The target is a DNA-binding transcriptional regulator of the MarR family, from Microbacteriaceae.

Target sequence: MNEALNDDLRIALMRIVRRMRFERADDDISDGHLSALFVLWKEGAQTLGSLSEHERVTPPSMNRTVNALVESGLVTRTTSPDDGRKVLIEATDAGLEIARETKRRRAAWFARQLEALPPDERDALAAAAPILRKLADS

Starting minibinder: SDDEEFEELDEALREAVEVIEKVVDKIESGEATASRPLLDLMKVLLAVFYELAGGNREIQDRSASAGRRVAKLLEKS

Modelled complex:
């Protein structure tokens, strides 16, 4: 029996996941809008088609998301240098800042939650890591 | 710098996801068994990794995929 795994730890981690989703630079941005900004931040400019593939949504659905982001000043559309008929979607500085700040807030919040755990809960979490590694390597 | 910190975080997340993927591989092949509490923990950890990995498609896709595999194992346990 894995004594390092208990209901209190599992429940605490579930609450952490739920709370983490609320850590974002702009409370009014939807999850879908934020997800698109993350892709543009890390992958750079995208066509509508490639962004739709990244987000696993239809191009009409992604077009609506992009229109909303353009209206909010978070992305722009430009003409592709490789094909004048293709449109590239690119994050603005404001859009990049939202993506970076959200990731920073989530990482910092999570680190604080780990540091705030009671010693017994921190020890239980630390004990789970070698169990998982042993199983992975066996 | 912020970029270096994000890269360090992502590398740690990638390593953690890989460990869980190997555990799931072994459970699926029958080489290992896992209790329900361990499977629950793995599923929650993958959800955490998914949220922390915002901006890293590889890590997010792998976390989500492994999470679906764990959920399927939970249905059978």
């Amino acid at each position: 029996m894995n004594e390092a795994l208990n209901d209190d730890l599992r429940i605490a981690l579930m609450r952490i996941v739920r709370r983490m989703r609320f850590e974002r630079a702009d409370d009014d941005i939807s999850d879908g809008h934020l997800s698109a900004l993350f892709v543009l931040w890390k992958e750079g400019a995208q066509t509508l088609g490639s962004l739709s593939e990244h987000e696993r949504v239809t191009p009409p659905s992604m077009n609506r998301t992009v229109n909303a982001l353009v209206e909010s000043g978070l992305v722009t559309r430009t003409t592709s240098p490789d094909d004048g008929r293709k449109v590239l979607i690119e994050a603005t500085d404001a859009g990049l800042e939202i993506a970076r700040e959200t990731k920073r807030r989530r990482a910092a919040w999570f680190a604080r939650q780990l540091e705030a755990l009671p010693p017994d809960e921190r020890d239980a979490l630390a004990a789970a890591a070698p169990i998982l590694r042993k199983l992975a390597d066996s | 710098s912020d970029d270096e910190e994000f890269e360090e975080l992502d590398e740690a997340l990638r390593e953690a996801v890989e460990v869980i993927e190997k555990v799931v591989d072994k459970i699926e092949s029958g080489e290992a068994t896992a209790s329900r509490p361990l499977l629950d923990l793995m599923k929650v950890l993958l959800a955490v990794f998914y949220e922390l990995a915002g901006g890293n498609r590889e890590i997010q896709d792998r976390s989500a995929s492994a999470g679906r595999r764990v959920a399927k194992l939970l249905e059978k346990s």

Nothing here rests on binding measurements; every structure and every effect is a prediction.

The first design combined F6→L + L41→N. F6, in the binder's first helix, lay against the target's W41, R100, K103 and R104, while L41, in the second helix, touched target L5. The pair was predicted to be damaging, and the complex could not be modelled reliably. A polar asparagine may have been a poor replacement for a leucine on the binding face, but the two substitutions could not be judged separately.

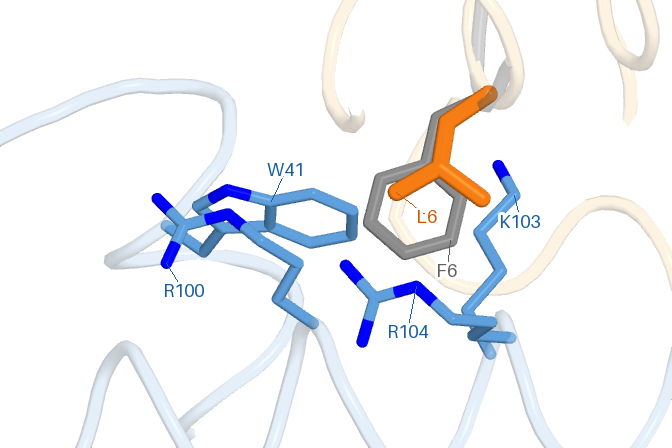
F6→L beside target W41, R100, K103 and R104, with the old side chain in gray, the new one in orange and the target's residues in blue. Throughout, dashed lines are the polar contacts of just the one model drawn; some don't hold up in repeat predictions, and the text doesn't count them.

P37→A replaced a proline in the second helix that only grazed target L5. It was predicted to be tolerated, with no real gain, so the starting design was kept. The alanine made no lasting contact, and binder R57 lost its hold on target H54. The proline's small contact apparently counted for little.

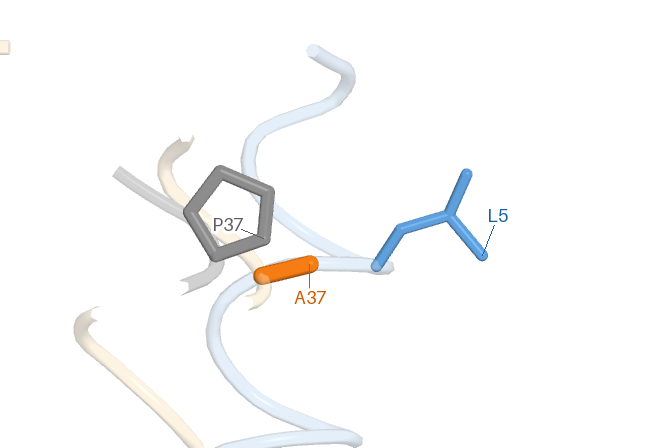
P37→A, shown with target L5.

Next came F6→L + E51→F. F6 sat against target W41 and its basic neighbours, and E51, late in the second helix, touched target M20 and R21 and formed salt bridges with R21 and R106. This design was expected to be a much stronger binder and became the best design so far, so both substitutions were carried forward. L6 kept the contacts with target W41, K103 and R104, while F51 settled against V17, M20 and R21. Covering that largely nonpolar surface with a ring may have been worth more than the salt bridges, though neither substitution was tested alone. The result also cast suspicion on L41→N for the earlier loss.

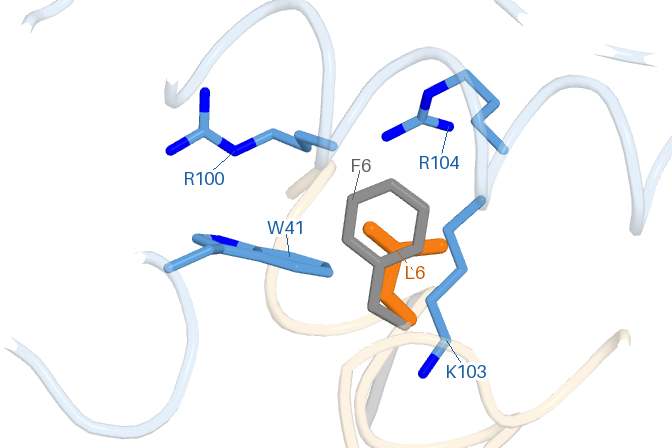
F6→L among target W41, R100, K103 and R104.

L38→D altered a leucine in the second helix that rested on target L5 and L132. By the model, the variant was far less likely to bind than the best design so far. The aspartate merely brushed target M1 and N6. Binder M42 and V48 lost their contacts with target L132 and V17, although K26 and L52 gained hydrogen bonds. A carboxylate is costly to bury among leucines, which probably explains why it left that patch.

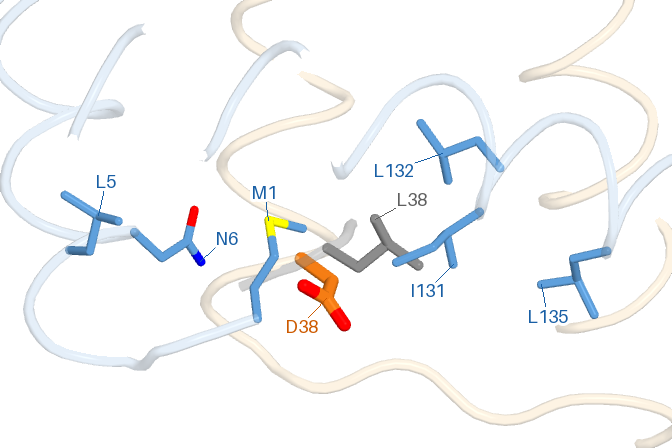
L38→D with target M1, L5, N6, I131, L132 and L135.

In V23→F + D40→Y, the valine of the first helix had been nestled against target L132, L135 and A136, and the aspartate of the second helix had formed a salt bridge with target R10. Together the substitutions were predicted to be severely damaging. No dependable binding mode emerged. Phenylalanine may have been too large for the valine's place, but the tyrosine could also have contributed.

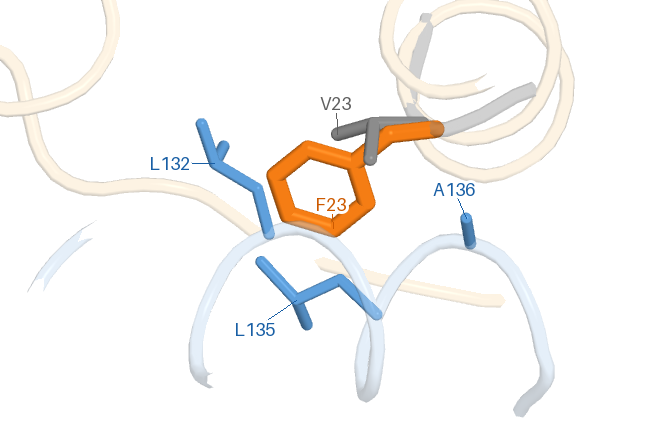
V23→F laid onto the earlier design's pose, next to target L132, L135 and A136.

L6→V + G55→S changed the leucine lying on target W41, K103 and R104, along with a glycine in the loop after the binder's second helix that came only fleetingly near target F38 and K42. A much weaker binder was expected, and the model could not place it with any certainty. Valine has less reach than leucine and is less at home in a helix, while serine restricts a turn more than glycine does. Either could have been responsible.

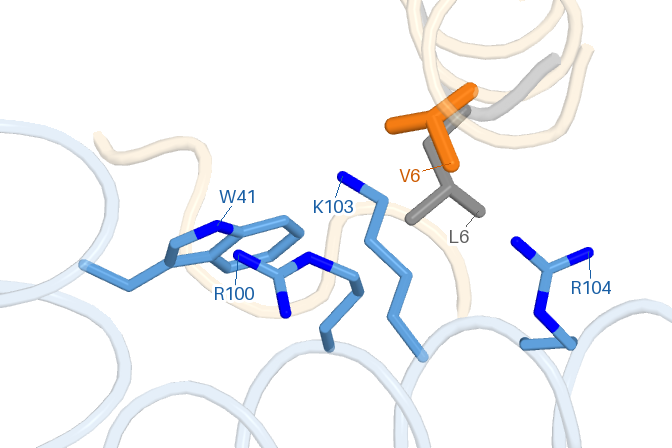
L6→V superimposed on the earlier design's pose, with target W41, R100, K103 and R104.

The following design, L6→Y + L52→E, changed the same leucine beside target W41 and another, at the end of the second helix, that contacted target M20, R106 and F110. The predicted damage was large, and the binder's position was left unresolved. A charge against methionine and phenylalanine seemed the likelier culprit, even with an arginine nearby, though the tyrosine's share was unknown.

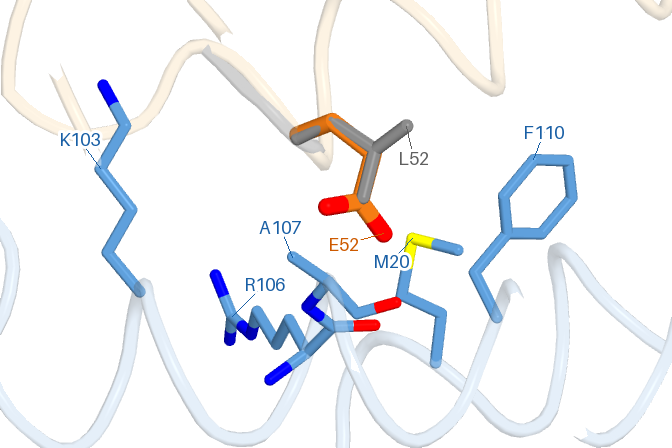
L52→E placed on the earlier design's pose, among target M20, K103, R106, A107 and F110.

K26→D was tried on its own. This lysine, late in the first helix, lay along target L135, A136 and S138 and hydrogen-bonded to the backbone of S138. The substitution made binding far less likely by the model, which found no convincing arrangement of the two chains. The C-terminal end of a helix presents free carbonyl oxygens and a partial negative charge, so this end of the target plausibly welcomed a lysine and repelled an aspartate.

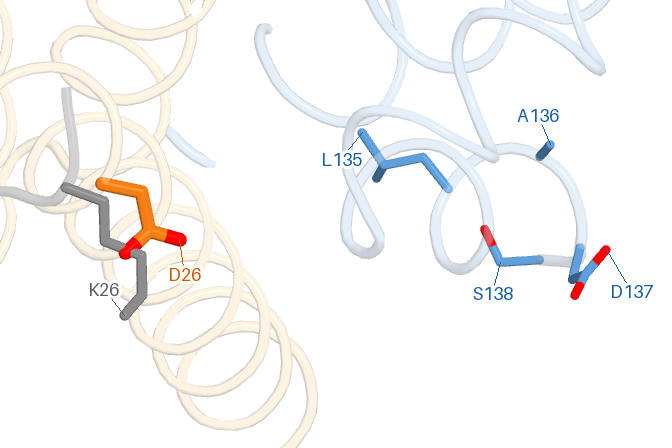
K26→D near target L135, A136, D137 and S138.

L52→H replaced only the leucine that met target M20, R106 and F110. It was predicted to be highly damaging, and no trustworthy complex was obtained. Here the loss could be assigned to position 52 itself. Histidine is flat and polar and glutamate is charged, so both results were consistent with a site that needs a nonpolar side chain.

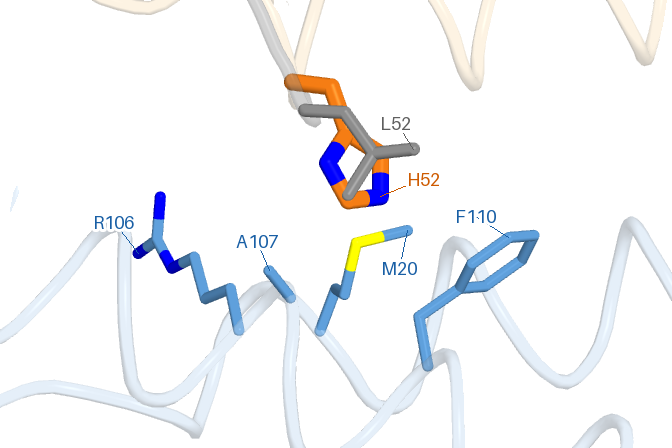
L52→H facing target M20, R106, A107 and F110.

With L38→F, the leucine touching target L5 and L132 became aromatic. The design was expected to be a much weaker binder than the best design so far. The ring did reach target L132 and L135, while the contact with L5 disappeared, and these contacts alone did not explain so large a drop. Taken with the aspartate, the result suggested that shape mattered here as well as hydrophobicity.

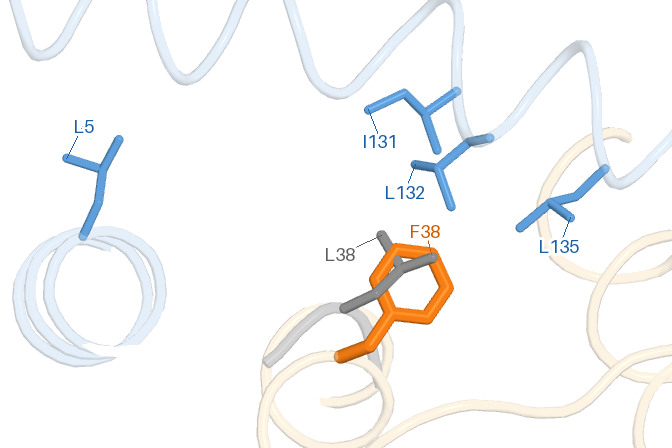
L38→F with target L5, I131, L132 and L135.

E5→Y + L6→R changed two neighbours in the first helix. E5 had no persistent partner on the target, whereas L6 leaned on W41, K103 and R104. By the model this design was much less likely to bind, and its placement was uncertain. The arginine would have brought a positive charge into an already basic patch, and removing the glutamate may have worsened that mismatch.

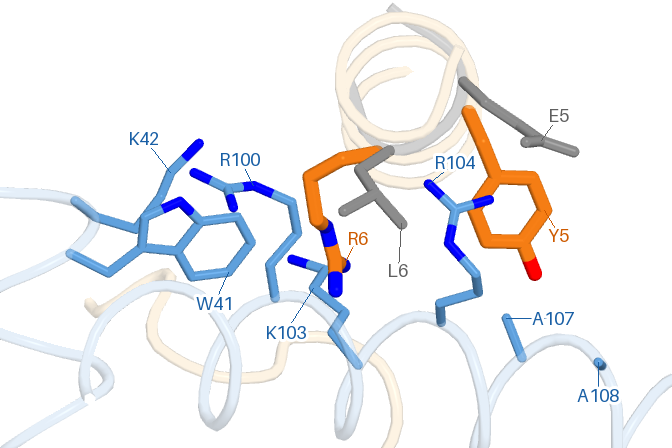
L6→R and E5→Y laid onto the earlier design's pose, with target W41, K42, R100, K103, R104, A107 and A108.

K22→S + G55→F involved a first-helix lysine touching target A136 and the loop glycine that skimmed target F38 and K42. The prediction was for a weaker binder. S22 still touched A136, F55 lay against target F38, W41 and A99, and F51 gained contacts with target R24 and R106. However, binder L6 lost target W41, and binder A47 and V48 both lost target V17. The new ring may have competed with L6 for the tryptophan and disturbed the seating of the second helix, although an effect of the serine could not be excluded.

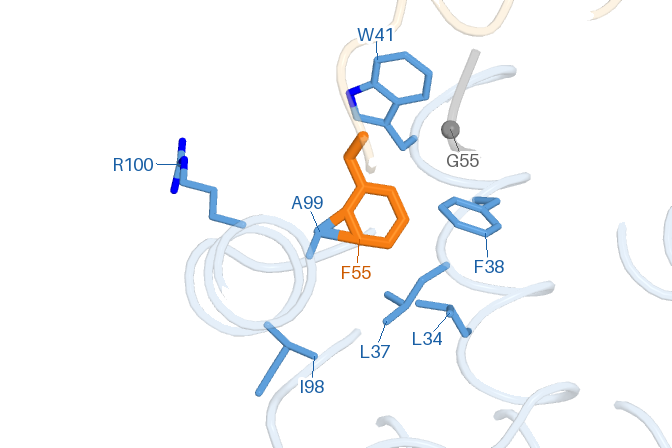
G55→F among target L34, L37, F38, W41, I98, A99 and R100.

L6→Y + D61→Y replaced the leucine on target W41, K103 and R104 and an aspartate in the third helix that was salt-bridged to target R56. This pair was predicted to be very damaging. Y6 touched W41 and R100 and hydrogen-bonded to the backbone of R100, but no longer lay on K103 or R104, and Y61 found no stable partner. Binder D2 and K26 also lost contacts with target R104 and S138. The new hydrogen bond apparently could not make up for the lost salt bridge and altered packing.

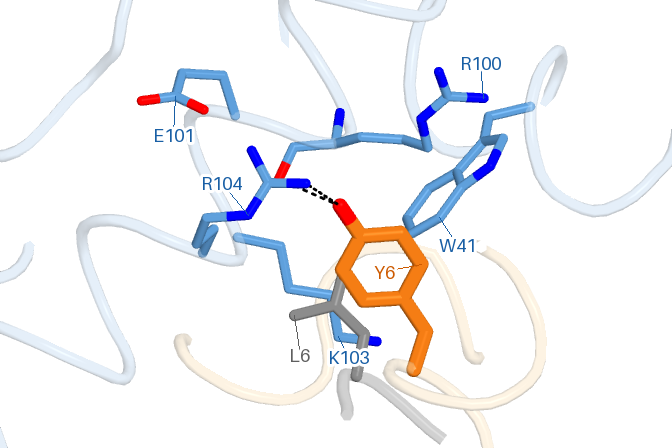
L6→Y beside target W41, R100, E101, K103 and R104.

K26→E + N56→S changed the lysine bound to target L135, A136 and S138, and a loop asparagine in marginal contact with target K42 and K103. The model made binding much less likely. Neither new residue held on to the target, and the binder moved: its V19 and V23 lost target L132, its K22 lost A136, and its L41 picked up L125. The first helix thus loosened near the target's C-terminal end, as would be expected if an acid at position 26 was repelled, though the serine was not tested separately.

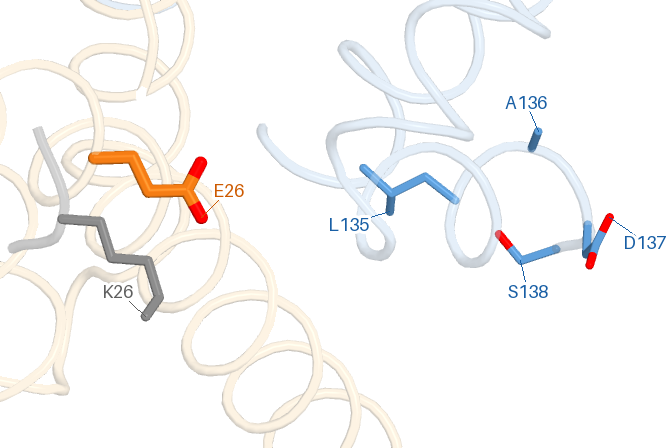
K26→E next to target L135, A136, D137 and S138.

D10→S removed a first-helix aspartate that formed salt bridges with target K42 and K103. A far weaker binder was expected from this single substitution, and no well-defined complex was found. Serine is short and neutral and could not balance either lysine, so the negative charge was probably an important anchor.

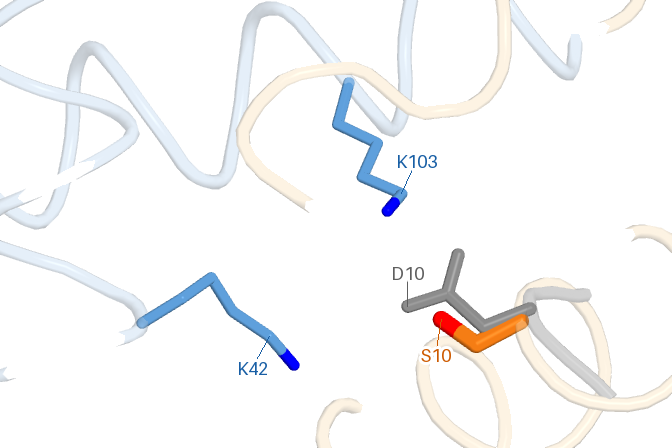
D10→S set on the earlier design's pose, with target K42 and K103.

A47→S added a hydroxyl to an alanine in the second helix that touched target V17. The substitution was predicted to be tolerated, leaving the best design so far unchanged. Serine kept the same contact, presumably because it was small enough to fit, and made no new interaction with the target.

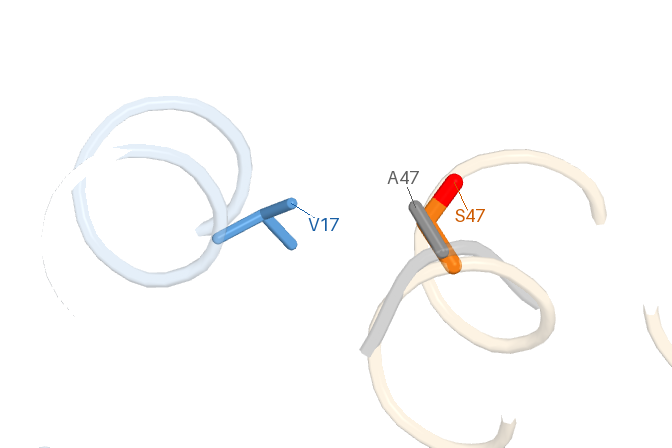
A47→S against target V17.

V23→I + D40→F altered the valine against target L132, L135 and A136 and the aspartate paired with target R10. The combination was predicted to be advantageous, and both substitutions passed into the new best design so far. I23 kept all the valine's partners, while F40 gave up R10 and lay on target L13 and M14. Binder L38 gained target I131, and K26 traded some packing for hydrogen bonds to the backbone of L135 and A136, while V19 lost L132. Greater nonpolar burial was a plausible cause, though the credit could not be divided. The contrast with V23→F + D40→Y suggested that a ring at 23, the tyrosine hydroxyl at 40, or both had been unwelcome.

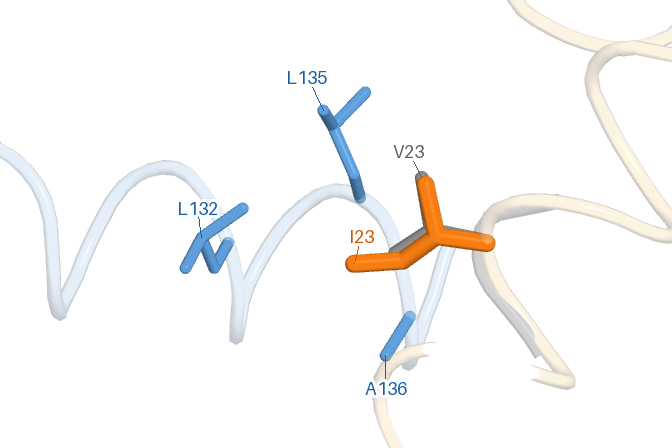
V23→I with target L132, L135 and A136.

In K26→D + R57→H, the lysine had been hydrogen-bonding to the backbone of target L135, A136 and S138. The arginine, in the third helix, had touched target H54 and bonded to its backbone, while sitting close to the like charge of target R56. The design was expected to be a much weaker binder and could not be positioned reliably. K26→D had already been damaging alone and could account for this, so little was learned about the histidine.

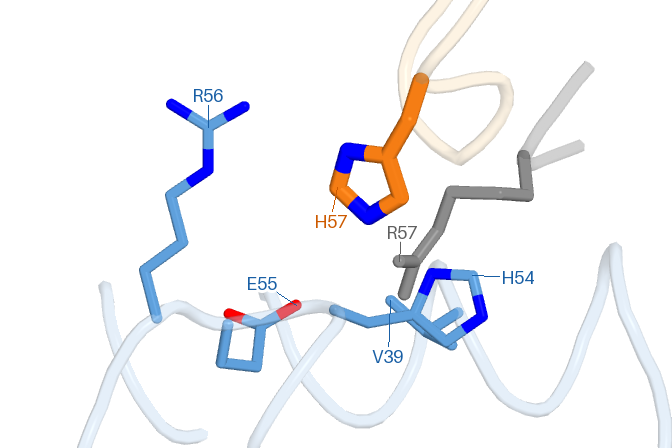
R57→H near target V39, H54, E55 and R56.

L38→I exchanged the leucine, by then resting on target I131 and L132, for its isomer. This design was more likely to bind, by the model, and the substitution was kept. I38 touched only I131, and farther away binder L6 gained target R100. The contacts did not readily explain the improvement. Isoleucine may simply have fitted better, in a place where neither a charge nor a ring had suited.

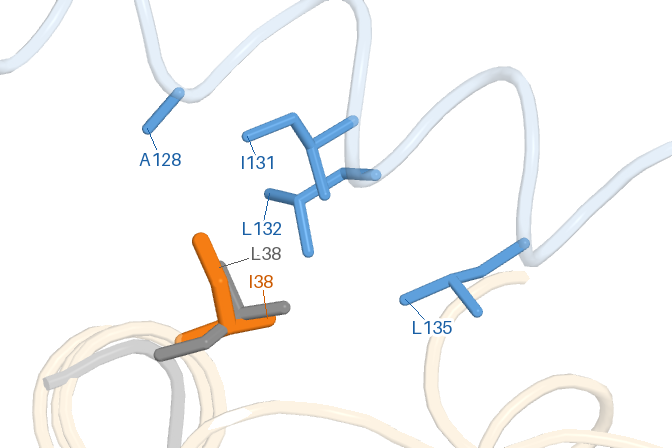
L38→I among target A128, I131, L132 and L135.

The best design overall carried F6→L + V23→I + L38→I + D40→F + E51→F. It was expected to be a much stronger binder than the starting design, and its interface was modelled with confidence.

Final sequence: SDDEELEELDEALREAVEVIEKIVDKIESGEATASRPILFLMKVLLAVFYFLAGGNREIQDRSASAGRRVAKLLEKS

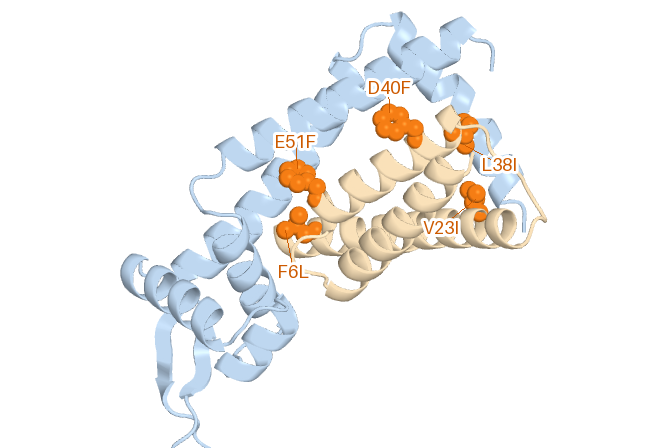
The whole final complex, with the target in pale blue, the binder in pale orange and the side chains that differ from the start as orange spheres.

For this target, the predictions favored a nonpolar face along the binder's second helix. F40, L41, V44, V48, F51 and L52 covered target L13, M14, V17, M20, W109 and F110. Phenylalanine replaced an acid at both 40 and 51 in improved designs, each time alongside another substitution, so a salt bridge was not always worth keeping where nonpolar surface lay within reach. Position 52 favored leucine over polar or charged residues, while 37 accepted alanine and 47 accepted serine.

Near target I131, L132, L135 and A136, the predictions favored medium-sized aliphatic side chains, with isoleucine at binder positions 23 and 38 supported by M42. Aspartate and phenylalanine should be avoided at 38, and a ring at 23 remained suspect. Leucine was the best-supported choice at binder position 6, against target W41, although every alternative came paired with another substitution. The same caveat applied to keeping glycine at 55.

Around this core, the predictions favored complementary charges. Binder D10 paired with target K103 and was costly to remove, while D2 and D61 met target R104 and R56. Binder position 26 favored a lysine that could donate hydrogen bonds to the end of the target's last helix, and every design with an acid there was predicted to bind much more weakly.